# Editing a minibinder against lipoprotein LpqN

The target is lipoprotein LpqN from Burkholderiales, possibly a single domain of it.

Target sequence: MFRTALASMAFALCLPVLAEELRVPLPGRDDLVIDLPAPWRAQVRRPHAELPPSVAISGPDAKALQMLITPIWPVGSAPKAPTADELRALVQAGAARARPKAVESELPLQELGAPGKTGYYFSATDRAPEPDGYKHLTQGVLGMNELRVTFTVLVNGAPQEPTAQALELLRSLRRAPATKAP

Starting binder: SKEKIILKYLRGSFLGQFQSAFPKWGRIDLEDLDERVEEIIERLLEKMPEIENYDDFLEVLEEILEEME

The predicted pose of the binder on its target:
């Protein structure tokens, strides 16, 4: 009697390659949690123990997709969540800096949001990319809790799919109670 | 200490962190980003006598960032 084998095979087909959970401790704050799709790779950098870390992420082909994520929070004992106006102002400043190098004549802000998160970004195409650089830039800020999570996404090749994947990673960011120091 | 004051201000400064965290257009160079942070800290420590409050810090930081461009 081999009837139990069919149920087991159905479970195997429903278990996709899962994202690896990456916890990023923040000084004096709850952790930032990134669900990193396989086979993407990440490197957490801490230029100083008391400064915000940055997370450098590369796709399966690092020459096709790279991104950098940096969580920032205001000074004070009770830091406030950013307003939409504050987030837009930050991204507009970045767009203004990018515009002279861009193919596009305008870099309008686009919305990036999910429950509990509000963000804005722009996308630009470098009119004269360096040989070892990236042609497509997406840059923005995502507000979550007290954090302003800055992000830069660099893409070569057709940008739509890799950029969408990066934005979906950003939508999936979470917070978790701080990891106790070892 | 002087370094802890600078780090507290720098952590809270969106302009400084935003500019130093954003890579150069078209590439991400982790060593360059780390070097930029270290250079900003060194220059702030050199200018510490000019920094009496957070507003002074912001002016000095803006000057440093312009010089590094």

All structures here are computed, and every outcome reflects a predicted interface, not a measurement.

## W25I and G26K

The first candidate edits neighboring binder loop residues, Trp25 and Gly26, whose contacts are unknown because the starting design has no reliable placement. It ranks lower, so the start remains the current lead. The candidate cannot be placed either, leaving the result unexplained.

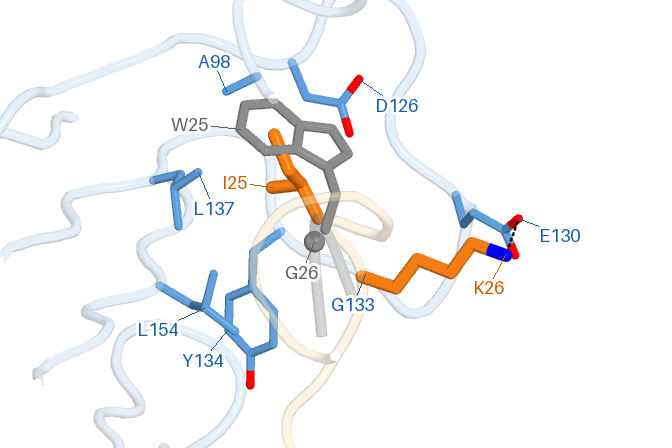
W25I and G26K with target Asp126, Tyr134 and Leu137 (old side chains gray, new ones orange, target residues blue). Each close-up shows one of several predicted models, with close polar atoms joined by dashes; some don't hold up in repeat predictions, and the text doesn't count them.

## R11H, P23L and R27P

Binder Arg11 is in helix 1 and Pro23 and Arg27 in the following loop, none with known contacts. This candidate ranks higher and becomes the current lead.

A defined pose emerges. His11 lies against target Pro52, Trp73 and Val75 and hydrogen-bonds to the backbone of Glu50 and Trp73. Binder Leu23 meets target Leu68, and binder Pro27 meets target Asp132. Histidine's ability to both pack and hydrogen-bond may help, though the three edits share the credit.

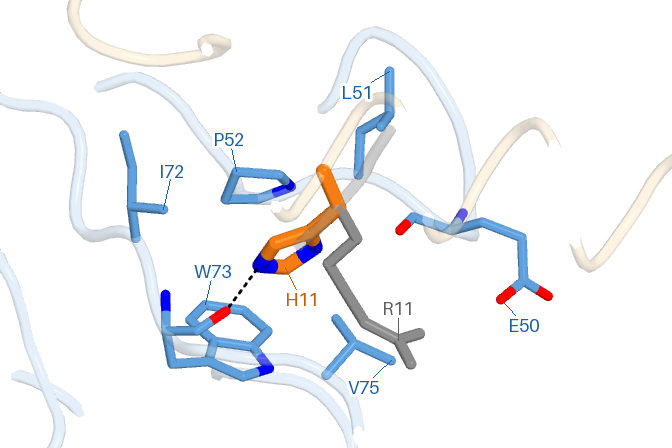
R11H with target Glu50, Pro52, Trp73 and Val75.

## K4R, Q17R and P27S

In helix 1, Lys4 grazes target Glu50, and Gln17 brushes target Ile72, Leu90 and Arg97. Loop residue Pro27 rests on target Asp132. The candidate ranks far lower, with no dependable pose. Serine may loosen a loop that proline stiffened, or the new Arg17 may repel target Arg97.

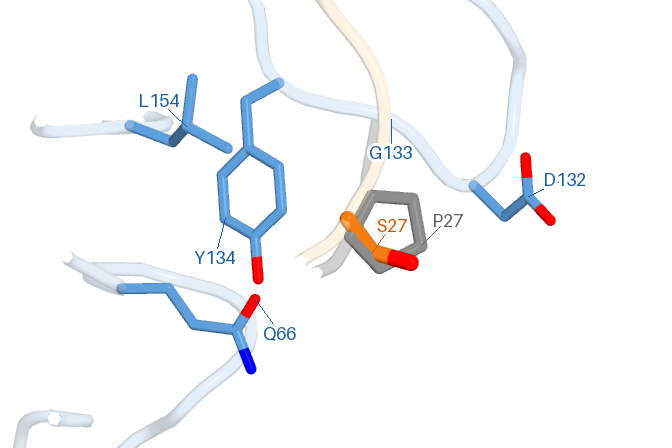
P27S with target Asp132, Gly133 and Tyr134.

## L15G and W25G

Leu15 in helix 1 contacts target Leu51 and Pro52. The loop's Trp25 nestles among target Lys101, Ala124 to Asp126 and Lys135 to Leu137, and forms a backbone hydrogen bond with Tyr134. With both side chains removed, the design ranks far lower and cannot be placed. Losing tryptophan's broad contact surface is the likelier cause.

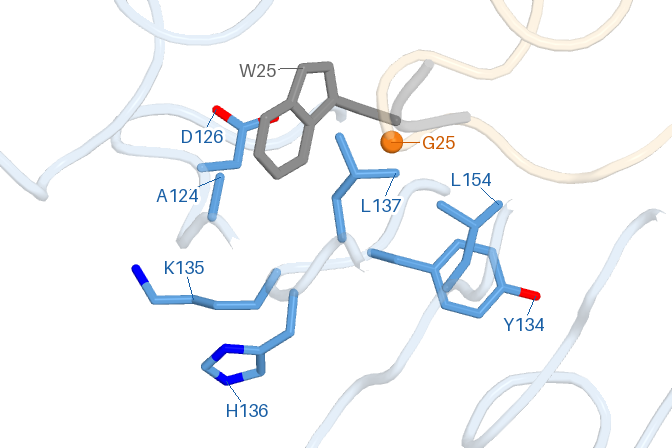
W25G with target Ala124, Asp126 and Tyr134 to Leu137.

## K8L and I28D

Lys8 in helix 1 leans on target Val75. Ile28, in the loop, touches target Gln66, Met67, Leu68 and Leu154, and its backbone hydrogen-bonds to Gln66. A far lower rank follows, and the pose becomes uncertain. Burying a charged aspartate in this largely nonpolar patch is probably costly.

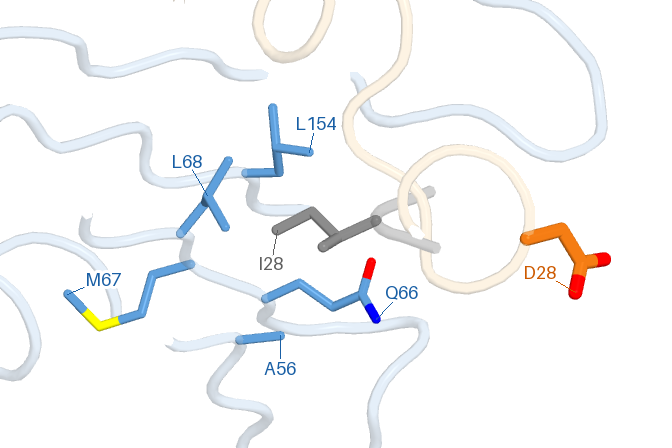
I28D laid onto the earlier pose, with target Gln66, Met67, Leu68 and Leu154.

## L33W and Y54K

Leu33 in helix 2 only skims target Ser54, while Tyr54 in helix 3 makes no consistent target contact. The pair ranks higher, and both edits carry forward.

Trp33 lightly touches target Pro47 and Ser54, and Lys54 still has no steady partner. Elsewhere, binder Leu7 gains target Leu51 and binder Leu30 gains target Ser54. The edited residues' own contacts do not explain the improvement.

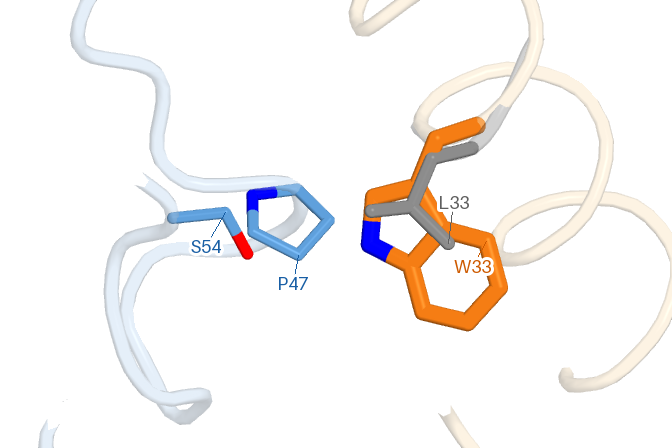
L33W with target Pro47 and Ser54.

## H11L and E31Y

His11 sits against target Pro52, Trp73 and Val75, hydrogen-bonding to the Trp73 backbone. Glu31 in helix 2 lies beside target Arg45. This candidate ranks far lower and lacks a credible pose. Leucine cannot supply histidine's hydrogen bond, and tyrosine removes a negative charge near the arginine. Either could matter.

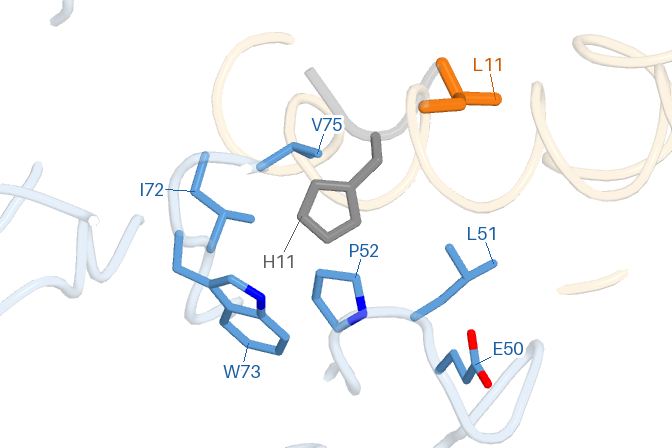
H11L with target Pro52, Trp73 and Val75.

## H11V and F14L

His11 is edited again, now with helix 1 neighbor Phe14, which covers target Leu51, Pro52 and Ile72. The design ranks far lower, with no trustworthy placement. Valine is short, nonpolar and a poor helix former, so it probably replaces neither histidine's reach nor its bond.

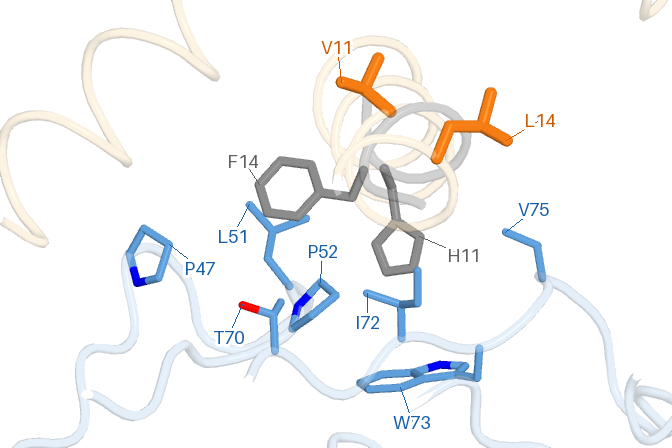
H11V and F14L with target Leu51, Pro52, Ile72 and Trp73.

## H11K and L30F

Lysine replaces His11 at the target's Trp73 backbone, and phenylalanine replaces Leu30, which reaches from helix 2 to target Gln43, Arg45, Ser54 and Ala56. The result ranks far lower and has no clear pose. Lysine can donate hydrogen bonds but lacks a compact ring, while phenylalanine may crowd the target's strands.

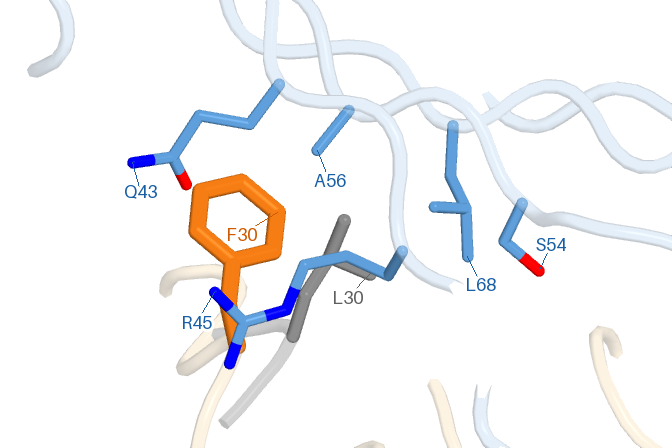
L30F with target Gln43, Arg45, Ser54 and Ala56.

## S20R and W25M

Ser20 in helix 1 hydrogen-bonds to target Arg97, and Trp25 fills its pocket around target Lys101 and Leu137. Against the current lead, this candidate ranks far lower.

Arg20 loses the bond and only brushes the like-charged Arg97. Met25 keeps the backbone bond to target Tyr134 but packs only against Asp126 and Leu137. A slender chain seems unable to replace the two fused rings.

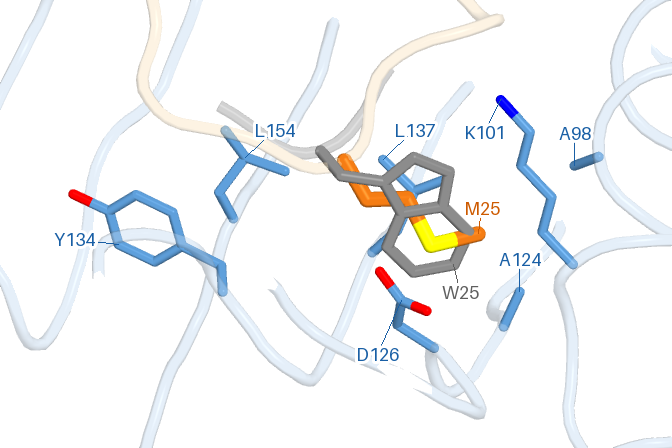
W25M with target Lys101, Asp126, Tyr134 and Leu137.

## H11Y and F14I

These edits return to His11, bonded to the target's Trp73 backbone, and Phe14, over target Leu51, Pro52 and Ile72. Once more the design ranks far lower and cannot be positioned. Tyrosine has a ring, but its polar group probably lies too far out to copy histidine's bond. Branched isoleucine may also fit poorly.

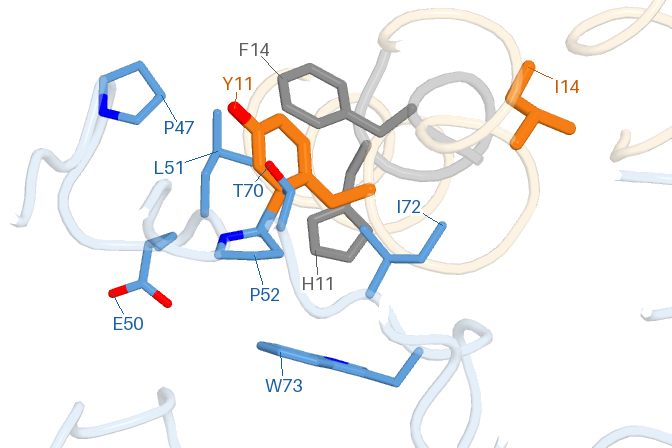
H11Y and F14I with target Leu51, Pro52, Ile72 and Trp73.

## Q19L and D34Y

Gln19 in helix 1 hydrogen-bonds to target Ser54 and Thr70 and touches Leu68. Asp34 in helix 2 forms a salt bridge with target Arg45 and touches Pro47. Together the edits rank far lower.

Leu19 simply rests on target Gln139. Tyr34 contacts target Arg45 and Pro47, exchanging the salt bridge for a hydrogen bond to the Arg45 backbone. Binder Leu30 also loses much of its packing. The added nonpolar surface apparently cannot make up for these losses.

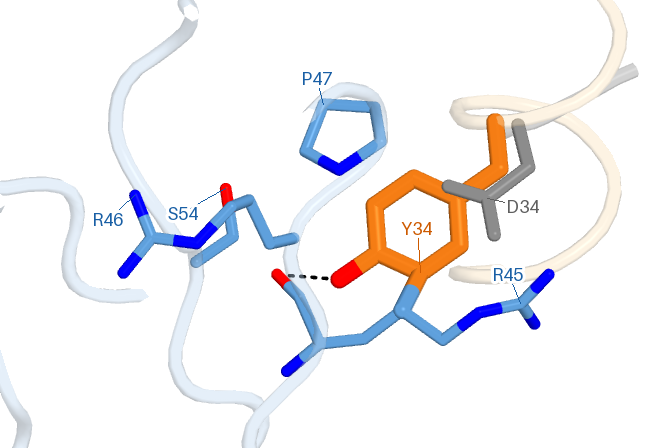
D34Y with target Arg45, Pro47 and Ser54.

## L7K, Q19H and E31Q

Leu7 in helix 1 lies against target His48, Glu50 and Leu51. Gln19 bonds to target Ser54 and Thr70, and Glu31 adjoins target Arg45. The candidate ranks far lower, without a reliable pose. Adding charge at a packing position, reshaping a hydrogen-bonding group and neutralizing an acid could each contribute.

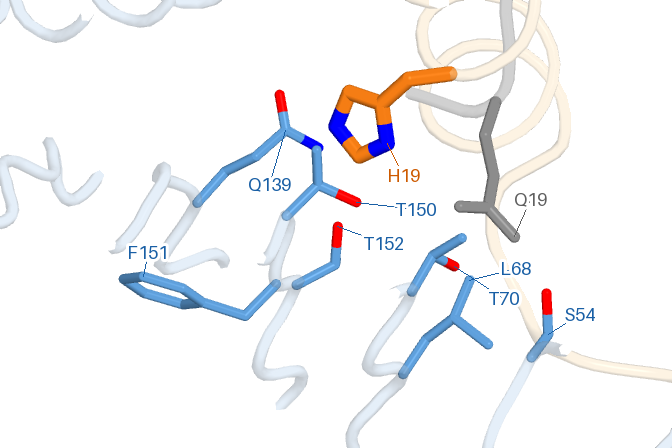
Q19H laid onto the earlier pose, with target Ser54, Leu68 and Thr70.

## L15G and G26R

In the current lead, Leu15 contacts target Ile72, Leu90 and Arg148, while the loop's Gly26 grazes target Tyr134 and Leu154. This pair ranks higher and is kept.

Gly15 only skims target Ile72 and Thr150, and Arg26 stays marginal. However, the backbone of binder Gly12 now hydrogen-bonds to target Arg148, and binder Phe14 gains target Pro47 and Thr70, though a few other contacts lapse. Removing leucine may let helix 1 settle differently. The result also points to W25G as the problem in the earlier L15G candidate.

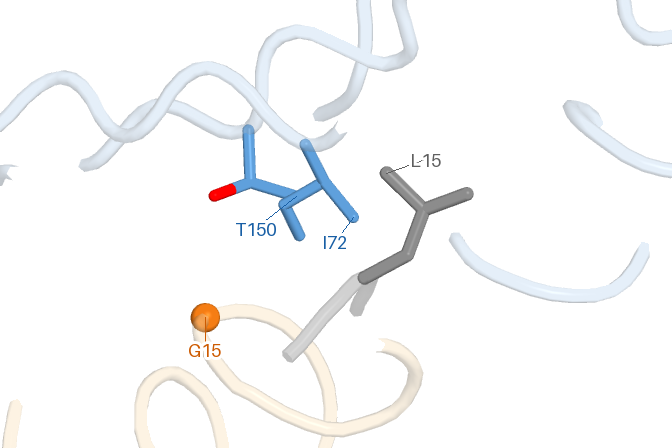
L15G with target Ile72 and Thr150, the old binder laid onto the new pose.

## F14M and W25L

Phe14 now touches target Pro47, Leu51, Pro52 and Thr70. Trp25 extends across its pocket to target Ala98 and Ala102 and hydrogen-bonds to the backbone of Ala124 and Lys135. The candidate ranks far lower.

Met14 retains just target Pro52. Leu25 keeps only target Asp126, Leu137 and the backbone bond with Tyr134, suggesting again that a smaller side chain underfills the pocket.

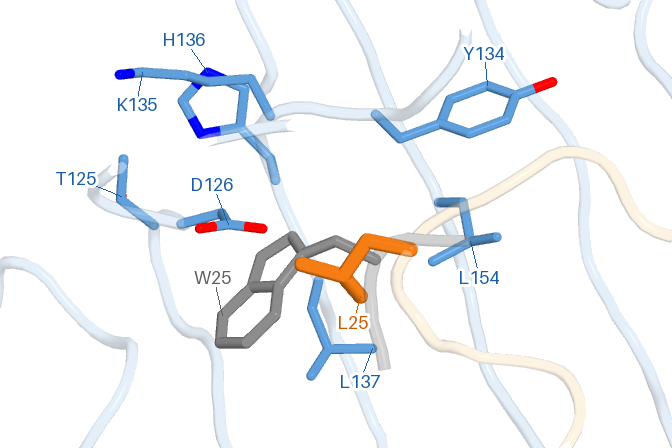
W25L with target Asp126, Tyr134 and Leu137.

## F14M and L30M

Methionine replaces both Phe14, on the target's Leu51 and Pro52 patch, and Leu30, against target Gln43, Arg45 and Ala56. The design ranks higher and becomes the current lead.

Met14 holds target Leu51 and Pro52, and binder His11 gains Leu51. Met30 keeps leucine's partners and adds target Leu68, plausibly through its longer, flexible chain. Neither edit is isolated, but F14M is evidently tolerable here, which implicates W25L in the previous candidate.

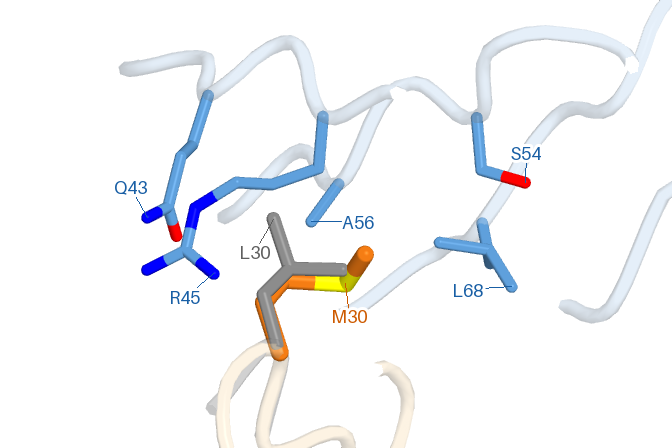
L30M with target Gln43, Arg45, Ala56 and Leu68.

## K8R, F18N and W25G

In helix 1, Lys8 packs against target Val75 and hydrogen-bonds to its backbone, while Phe18 has no steady target partner. Trp25 occupies its usual pocket. This combination ranks far lower.

Arg8 still touches target Val75 but loses the bond, and Asn18 meets target Leu68. Gly25 retains only the backbone bond with target Tyr134, so the emptied pocket is the likeliest cause.

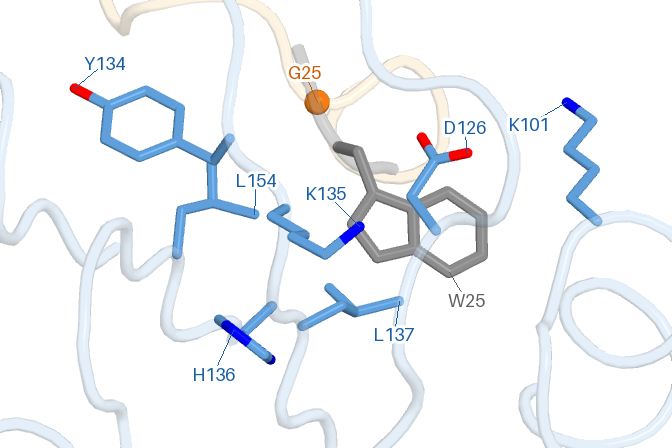
W25G with target Lys101, Asp126 and Tyr134 to Leu137.

## What this target wants from a binder

The best design carries R11H, F14M, L15G, P23L, G26R, R27P, L30M, L33W and Y54K. It ranks far higher than the start, and its predicted interface is confident.

Final binder: SKEKIILKYLHGSMGGQFQSAFLKWRPIDMEDWDERVEEIIERLLEKMPEIENKDDFLEVLEEILEEME

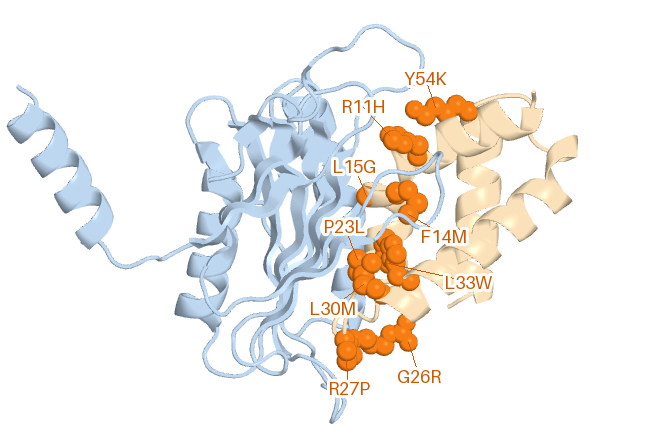
The final complex, with the target pale blue, the binder pale orange and side chains that differ from the start as orange spheres.

The predictions favor two apparent anchors on the binder. Trp25 fills a broad pocket and hydrogen-bonds to the target's backbone, while His11 packs against target Pro52 and Val75 and bonds to the Trp73 backbone. Every candidate replacing either ranks lower, although always with other edits present.

Around them, the models favor nonpolar side chains at binder positions 23, 28 and 30, all meeting target Leu68, and at 7 and 14, along the target's His48 to Pro52 loop. Proline suits position 27, and 15 needs no side chain. Polar support comes from Gln19, now bonded to target Thr152 and the Phe151 backbone, and Lys8, bonded to the target's Val75 backbone. Binder Asp34 pairs with target Arg45, and binder Glu62 and Glu69 with target Arg97.

The predictions argue against shrinking Trp25 or replacing His11 and, more tentatively, against charge at 7 or 28, a bulky ring at 30, losing the acid at 34, or adding positive charge near target Arg97.